Interviewer: The target is a type II toxin-antitoxin system RelE/ParE family toxin from Blastopirellula: MSRLRYSADAKTDLTNIAAHIAGDEPIAARRWLSKLREKCRFIASQPDIGDVREELGSDIRATALGRYVIYFRHRASGVEIVRILPGDCDPMYQQL

The starting antibody Fv is: VH: EVQLVESGGGLIQPGGSLRLSCAASGLTVSSDSMHWVRQAPGKGLEWVSVLIIYGKTFYADSVKGRFTISRNNSKNTLYLQMNSLRAEDTAIYYCARLYKVGFDSWGQGTLVTVSS VL: DIQMTQSPSSVSASVGDRVTITCRASQGIDDLLAWYQQKPGKAPQLLIYAADELESGVPPRFSGSGSGTDFTLTITSLQPEDFASYYCQQIHFIAPLTFGGGTKVEIK

Predicted starting complex, target first:
Amino acid sequence: MSRLRYSADAKTDLTNIAAHIAGDEPIAARRWLSKLREKCRFIASQPDIGDVREELGSDIRATALGRYVIYFRHRASGVEIVRILPGDCDPMYQQL
Amino acid sequence: EVQLVESGGGLIQPGGSLRLSCAASGLTVSSDSMHWVRQAPGKGLEWVSVLIIYGKTFYADSVKGRFTISRNNSKNTLYLQMNSLRAEDTAIYYCARLYKVGFDSWGQGTLVTVSS
Amino acid sequence: DIQMTQSPSSVSASVGDRVTITCRASQGIDDLLAWYQQKPGKAPQLLIYAADELESGVPPRFSGSGSGTDFTLTITSLQPEDFASYYCQQIHFIAPLTFGGGTKVEIK
């Protein structure tokens, strides 16, 4: 089983998104986090999932979860979740 | 280099109002979650408020309804409007940035004293 | 709200000692925890982010560990400049982002 880890930037992205959702509906924030974790485990199990995004960096791939895009890369030891950004955010202006 | 500089503290009577400012350089206040944290004399740290990057605000129960966090993006400045001040609001007030699962940048603090 | 129970509240130790400070969260917070050092009259400074990541410029004698509910800050060889107050803070998603009660480390 490939290992799954989150970068510190991705963890901060998670806290900001979850807080945003919780401001409207606290239970929805917990549900979103559960769906996100499930999606990330699926990413770790499927080596070729997602769209290749070479312009953002070496080995960067992206896949959607609702309104958000998960940016990740495969490593020898597994998958690193690099960033989680709103779908209308331009990732070229974010540090990956 | 990130710098956060608080100002606007002082002595005020109970029921009064103050507005604290936090001028930022080396970071953009709209790009990170910005927080206020306070510390009463001789006591520990108490989280007060946040303005998250998506614009929503949250407050500790002890200040909810009395304090308002805001920002002015063109001045790169965070604010805390404090109304209906009480003696228990006496503290040093810090602004801080959340970055990579930690408050990595703090201002020097500004003292607010509420007494008659 | 997530309560952070920090212990001990104070410790007296000698230069060279190993000091261990613990924090317990009232519910699981994964590794969403930070540690701060605060010297008298100064603002807090970040030591450890994401439970076990050393902030830039922090001496390697500091280390963090733990996940879930139980967390530890360790100073492996206490130096004179390390006597200060130390705070944990949960950085979980739902406000408030509560701090532990603090630990004052005093030189014996």

Designer: All structures and binding effects here are computed estimates, which experiments would have to confirm.

Interviewer: Numbering runs sequentially along each chain, with H: for heavy, L: for light and no prefix for the target. What is the expected affinity change for H:Tyr54 to Ile, H:Tyr99 to Lys and L:Asp31 to Pro?

Designer: A large decrease, so the starting design remains the baseline. There, H:Tyr54 in CDR-H2 lies against Asn16, Ile17, His20 and Pro86, H:Tyr99 grazes Asp9 and Thr12, and L:Asp31 forms a salt bridge with Lys11. This candidate has no reliable pose. Losing the broad ring at H:54 or the charge pair could hurt, but neither is isolated.

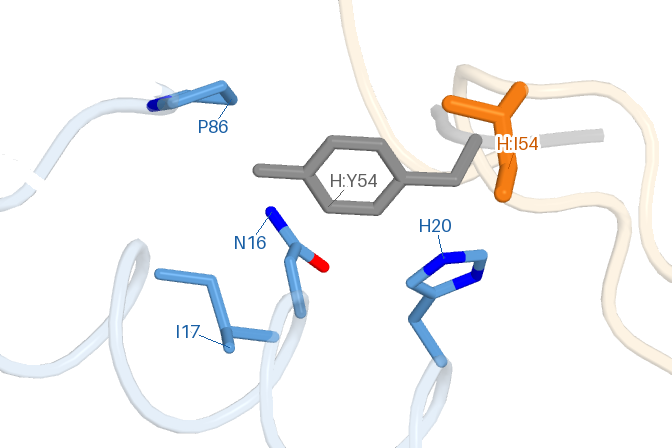
H:Tyr54 to Ile is overlaid on the earlier pose, with the old side chain gray, the new one orange, and target Asn16, Ile17, His20 and Pro86 blue. Each close-up shows one of several predicted models, with close polar atoms joined by dashes; the text goes by what most predictions agree on, which may be fewer bonds.

Interviewer: Which direction does predicted affinity move with H:Tyr99 to His, H:Lys100 to Ser and H:Val101 to Gly?

Designer: Sharply downward, with no dependable placement. In the baseline's CDR-H3, H:Lys100 touches Ala8 and Asp9, H:Val101 touches Lys11, and both backbones hydrogen-bond to Thr12. Smaller side chains probably sacrifice packing, and glycine may make the loop too flexible.

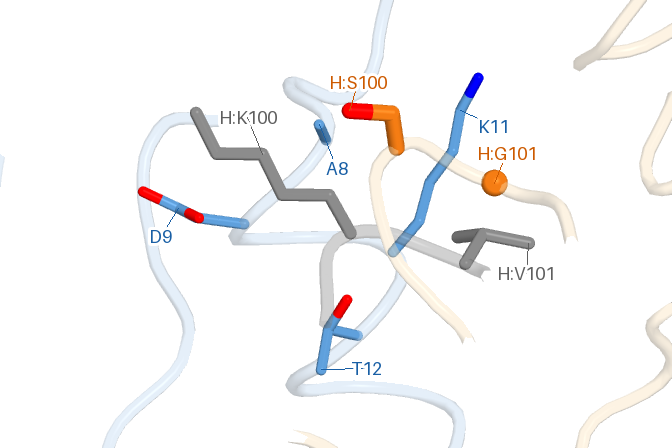
H:Lys100 to Ser and H:Val101 to Gly appear beside target Ala8, Asp9, Lys11 and Thr12.

Interviewer: In the model, do H:Tyr99 to Lys and L:Phe93 to Met tighten or loosen the complex?

Designer: They tighten it, and this becomes the baseline. The lysine makes a salt bridge with Asp9, which tyrosine only brushes, despite sitting near the positive Arg83. In CDR-L3, methionine gives up phenylalanine's contacts with Leu14, Thr15, Ala18 and Leu33. Elsewhere, the L:Ile91 backbone gains a hydrogen bond to Thr15, while H:Ser33 loses one to Asn16. The charge pair plausibly helps, though the two changes share the credit.

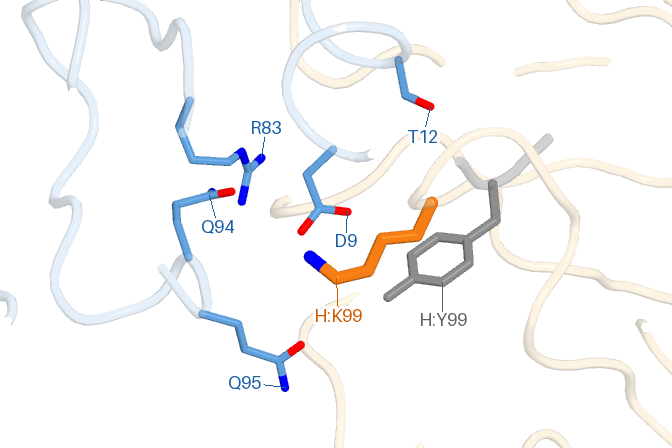
H:Tyr99 to Lys is shown with target Asp9, Thr12 and Arg83.

Interviewer: Do H:Lys56 to Leu, H:Arg97 to Asn and H:Lys99 to Tyr strengthen predicted binding?

Designer: No, it gets much weaker, and the pose is uncertain. Leucine cannot reproduce the H:Lys56 side chain's hydrogen bond to the His20 backbone, and tyrosine lacks the charge to pair with Asp9. H:Arg97 has no consistent target contact, though it might support CDR-H3.

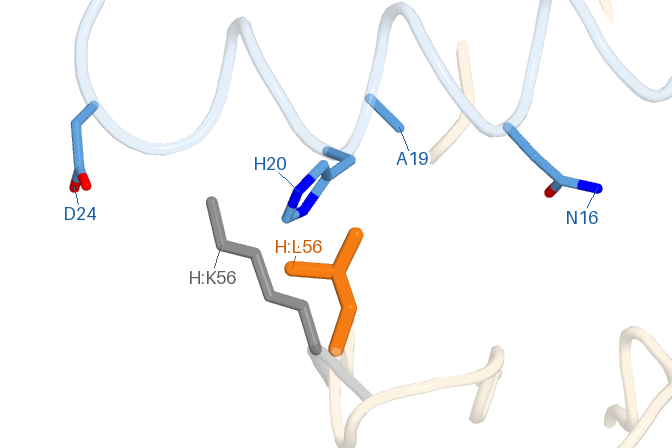
H:Lys56 to Leu is overlaid on the earlier pose near target Asn16, Ala19, His20 and Asp24.

Interviewer: What's H:Lys100 to His likely to do to binding?

Designer: Likely diminish it, the prediction says. Histidine keeps the Ala8 contact and rests against Asp9, but the backbone hydrogen bond to Thr12 disappears, as does the neighboring salt bridge between H:Lys99 and Asp9. A shorter, mostly neutral ring may seat this loop less well beside the acidic residue.

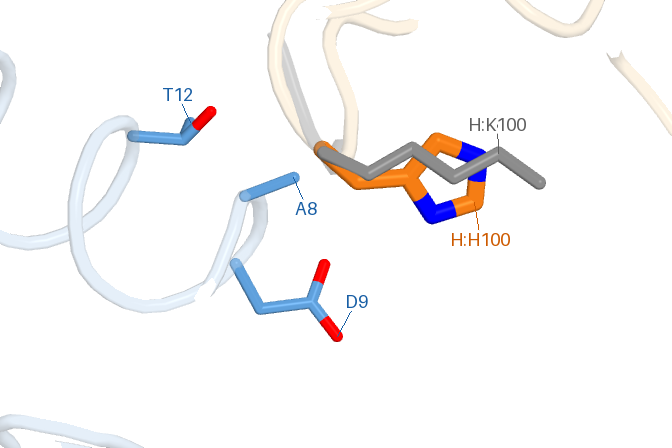
H:Lys100 to His appears with target Ala8, Asp9 and Thr12.

Interviewer: What affinity change is expected from H:Lys99 to Tyr with L:Ile91 to Thr?

Designer: A large decrease, without a trustworthy pose. Restoring tyrosine again removes the charge facing Asp9. L:Ile91 bonds to Thr15 through its backbone, so any harm from threonine might come indirectly, through the shape of CDR-L3.

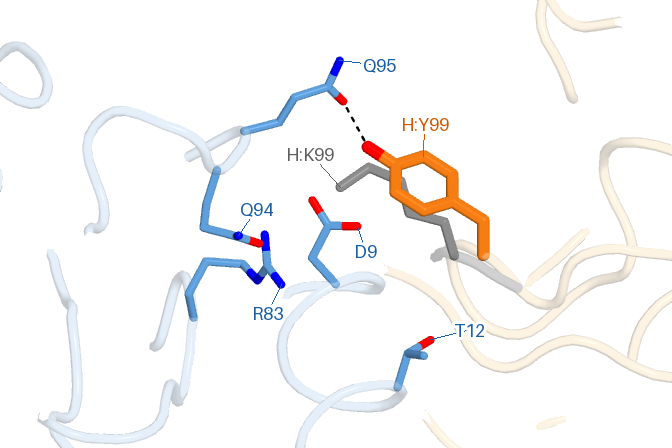
H:Lys99 to Tyr is drawn beside target Asp9, Thr12 and Arg83.

Interviewer: Which way does computed affinity move with H:Phe58 to Ser?

Designer: Downward. This CDR-H2 ring covers Ala19, whereas serine makes no lasting contact. H:Ile52 also loses its contact with His20, and the Asp9 salt bridge goes. I infer that the ring's nonpolar bulk helps position the heavy chain along the target helix.

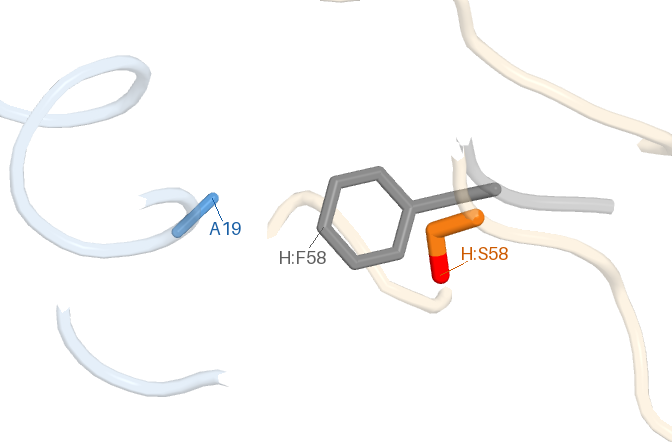
H:Phe58 to Ser is shown next to target Ala19.

Interviewer: Do L:Leu32 to Ile, L:Ala50 to Thr and L:Ile94 to Tyr tighten or loosen the modelled complex?

Designer: They loosen it. L:32 still touches Lys11, and L:50 stays marginal. Tyrosine keeps the Thr15 and Ala19 contacts and adds a hydrogen bond to Asn16. However, the Asp9 salt bridge, the H:Val101 contact with Lys11 and the L:Ile91 bond to Thr15 all vanish. Those losses seem to outweigh the local gain.

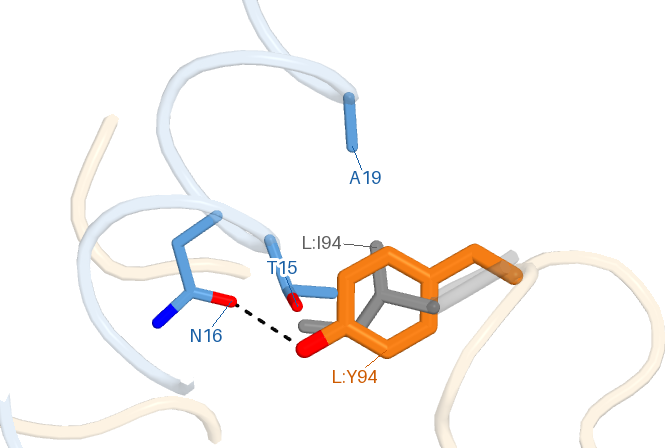
L:Ile94 to Tyr appears with target Thr15, Asn16 and Ala19.

Interviewer: Are H:Leu98 to Ile and L:Ile91 to Pro predicted to strengthen binding?

Designer: No, it gets far weaker, and the antibody cannot be placed with confidence. In the baseline, H:Leu98 rests on Thr12 and the L:Ile91 backbone bonds to Thr15. Isoleucine branches nearer the backbone, while proline restricts it and removes its amide hydrogen, so either could distort its loop.

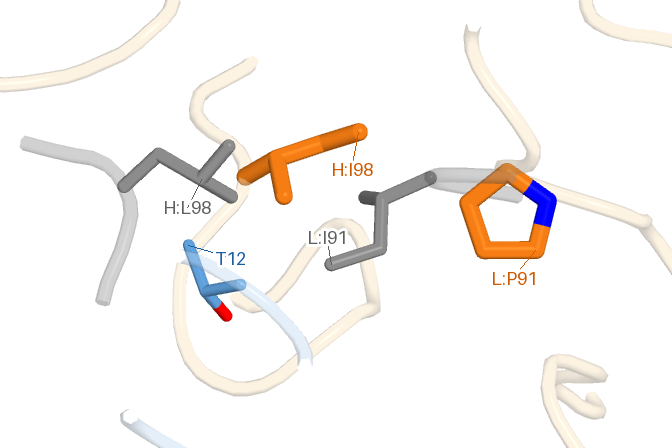
L:Ile91 to Pro and H:Leu98 to Ile are drawn with target Thr12.

Interviewer: What are H:Ser33 to Asn and H:Phe58 to Arg likely to do to binding?

Designer: Diminish it greatly, according to the model. H:Ser33 in CDR-H1 only skims Asn16, while H:Phe58 covers Ala19. Charged arginine may be a poor partner for alanine's methyl group, or asparagine may crowd the helix, but there is no reliable pose to check.

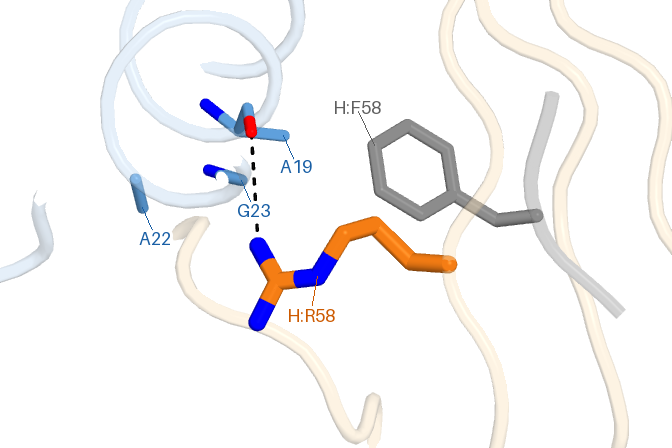
H:Phe58 to Arg is shown near target Ala19, Ala22 and Gly23.

Interviewer: What is the expected affinity change for H:Phe58 to Tyr?

Designer: None to speak of, so phenylalanine stays. Tyrosine preserves the packing against Ala19 and adds a hydrogen bond to its backbone. That bond may merely repay the cost of taking the hydroxyl out of water. Given the serine result, the ring seems to be what matters.

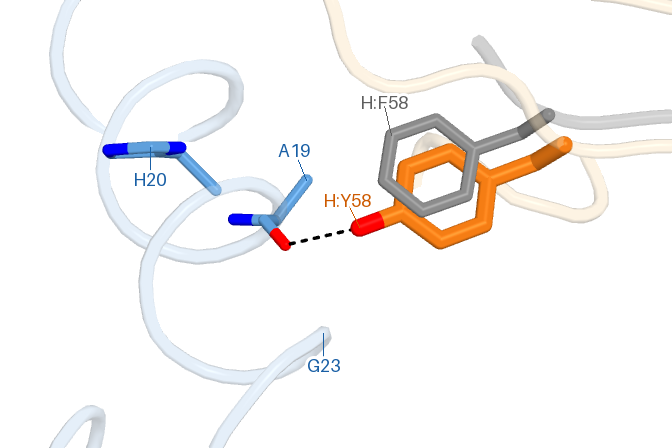
H:Phe58 to Tyr appears beside target Ala19, His20 and Gly23.

Interviewer: Where does predicted affinity go with H:Ile52 to Leu and H:Leu98 to Val?

Designer: Steeply downward, with no settled pose. The original residues touch His20 and Thr12, respectively. Both replacements remain hydrophobic, which suggests that exact shape matters at one or both sites.

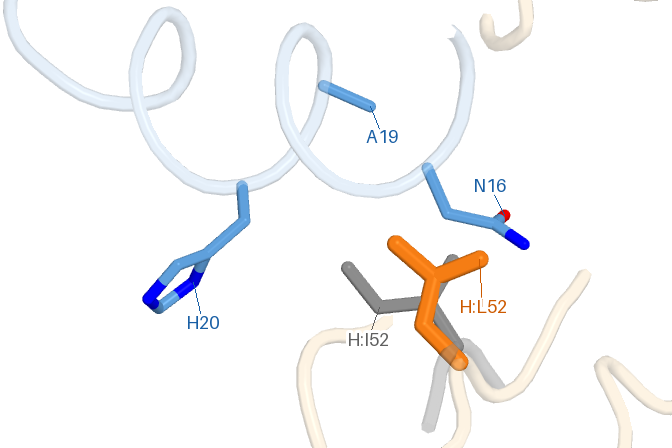
H:Ile52 to Leu is overlaid on the earlier pose with target Asn16, Ala19 and His20.

Interviewer: In the model, do H:Ser33 to Pro, H:Phe58 to Glu and H:Lys99 to Arg tighten or loosen the complex?

Designer: They loosen it greatly, leaving its geometry uncertain. Glutamate replaces the ring over Ala19 with a charge, and proline may bend CDR-H1 near Asn16. Arginine could in principle still pair with Asp9, so this candidate cannot tell us whether it would work alone.

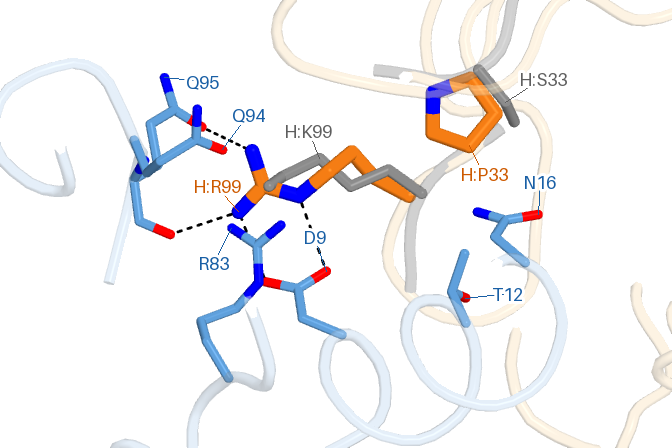
H:Lys99 to Arg and H:Ser33 to Pro appear with target Asp9, Thr12, Asn16 and Arg83.

Interviewer: Do H:Val29 to Ile, H:Lys100 to Arg and L:Pro96 to Arg strengthen binding?

Designer: Yes, predicted binding strengthens, and all three enter the baseline. L:Arg96 reaches from CDR-L3 to form a salt bridge with Asp24, on a target loop, whereas proline has no regular contact. H:Arg100 lies against Ala8 and Asp9 without lysine's backbone hydrogen bonds, and H:29 stays off the interface. H:Ile53 also gains packing and a backbone bond with Asn16, and H:Phe58 reaches Asp24. The new charge pair is an appealing explanation, but it isn't isolated.

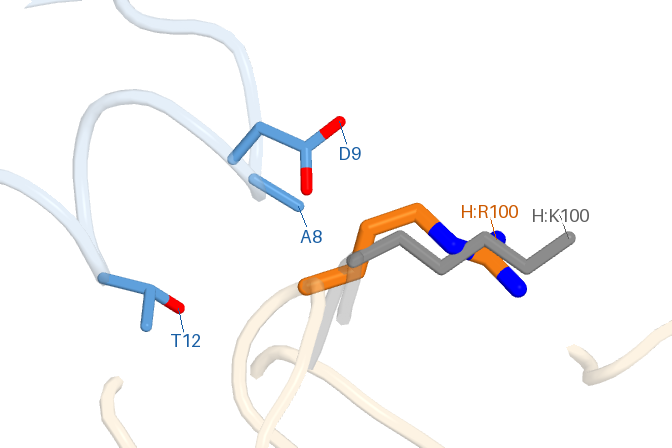
H:Lys100 to Arg is drawn with target Ala8, Asp9 and Thr12.

Interviewer: What are H:Ser31 to Tyr, H:Leu98 to Gln and L:Gln27 to Ser likely to do?

Designer: Likely diminish binding a great deal, by the prediction. Where serine just brushes Gln94, H:Tyr31 makes a backbone hydrogen bond to it and packs against target Tyr93. But H:Gln98 hardly reaches Thr12, L:27 loses its faint touch on Arg30, and the recent H:Ile53 and H:Phe58 gains disappear. Contacts at the target's tail apparently cannot compensate for a poorer fit along the helix.

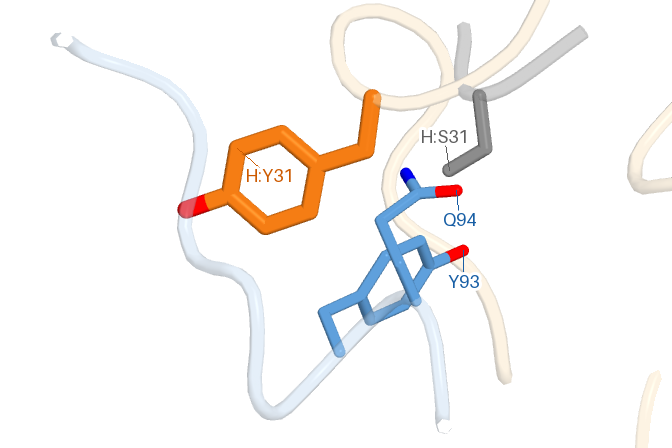
H:Ser31 to Tyr is shown beside target Tyr93 and Gln94.

Interviewer: What affinity change is expected for H:Arg100 to Lys with L:Tyr49 to His?

Designer: Essentially none, and the baseline stands. Lysine touches Ala8 and Asp9 as arginine does, suggesting that either long, positive side chain serves. The smaller histidine at framework position L:49 largely lets go of Ala8, and H:Ile53 loses its bond to Asn16, with no evident net cost.

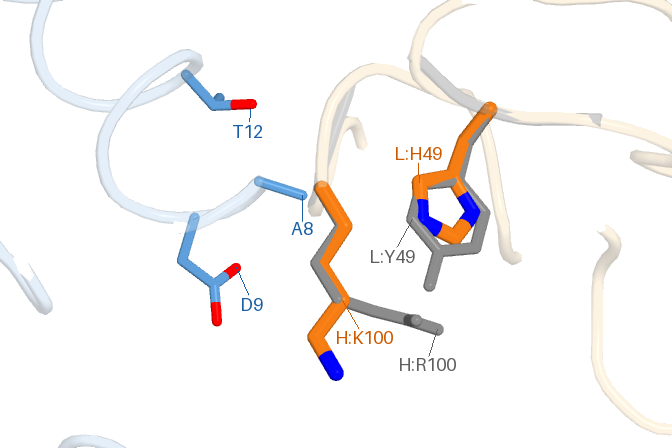
H:Arg100 to Lys and L:Tyr49 to His appear with target Ala8, Asp9 and Thr12.

Interviewer: Which direction does computed affinity move with L:Ile94 to Leu?

Designer: Upward, and the change is kept. Both isomers touch Thr15, Asn16 and Ala19, so their own contacts don't explain the gain. Next door, L:Met93 picks up Ala29, while H:Leu98 loses Thr12. Leucine's different branching may let CDR-L3 settle more comfortably.

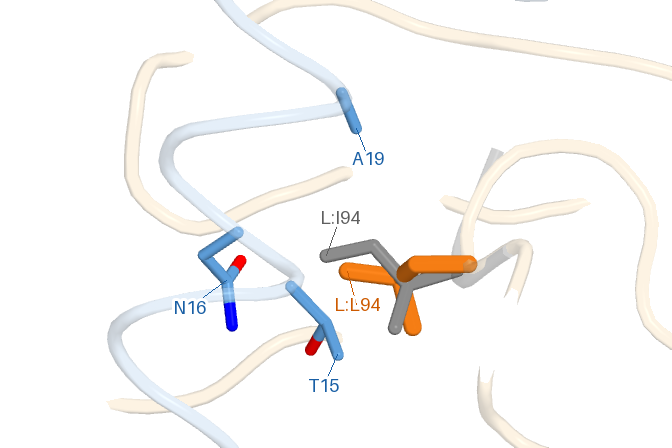
L:Ile94 to Leu is shown with target Thr15, Asn16 and Ala19.

Interviewer: Which design comes out best overall?

Designer: That latest candidate: VH: EVQLVESGGGLIQPGGSLRLSCAASGLTISSDSMHWVRQAPGKGLEWVSVLIIYGKTFYADSVKGRFTISRNNSKNTLYLQMNSLRAEDTAIYYCARLKRVGFDSWGQGTLVTVSS VL: DIQMTQSPSSVSASVGDRVTITCRASQGIDDLLAWYQQKPGKAPQLLIYAADELESGVPPRFSGSGSGTDFTLTITSLQPEDFASYYCQQIHMLARLTFGGGTKVEIK

It carries H:Val29 to Ile, H:Tyr99 to Lys, H:Lys100 to Arg, L:Phe93 to Met, L:Ile94 to Leu and L:Pro96 to Arg. Its predicted binding is far better than the starting design's, and its interface is modelled with confidence.

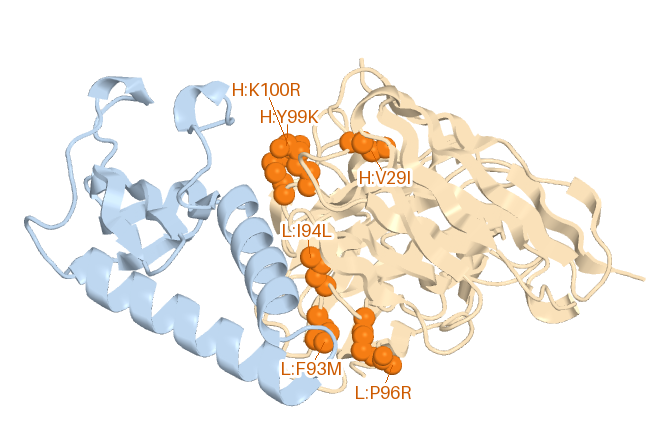
The whole final complex has the target in pale blue and the binder in pale orange, with side chains that differ from the start as orange spheres.

Interviewer: So what does this target want from a binder?

Designer: The predictions favor complementary charges at both ends of the target stretch from Ala8 to Asp24. H:Lys99 pairs with Asp9, with arginine or lysine beside it at H:100, while L:Asp31 pairs with Lys11. At the other end, L:Arg96 and framework H:Lys64 meet Asp24.

Between them, the predictions favor well-fitted nonpolar side chains: leucine at L:94, phenylalanine or tyrosine at H:58 over Ala19, and the retained H:Ile52 and H:Tyr54 around His20. H:Lys56 and the H:Val101 backbone supply hydrogen bonds to His20 and Thr12.

They argue most directly against serine at H:58 and histidine at H:100. Candidates that replace H:Leu98 or L:Ile91, introduce proline or lose the Asp9 salt bridge also fare poorly, although other differences always cloud the blame. An extra hydrogen bond is no guarantee of better predicted binding, so preserve the charge pairs and the fit along the helix first.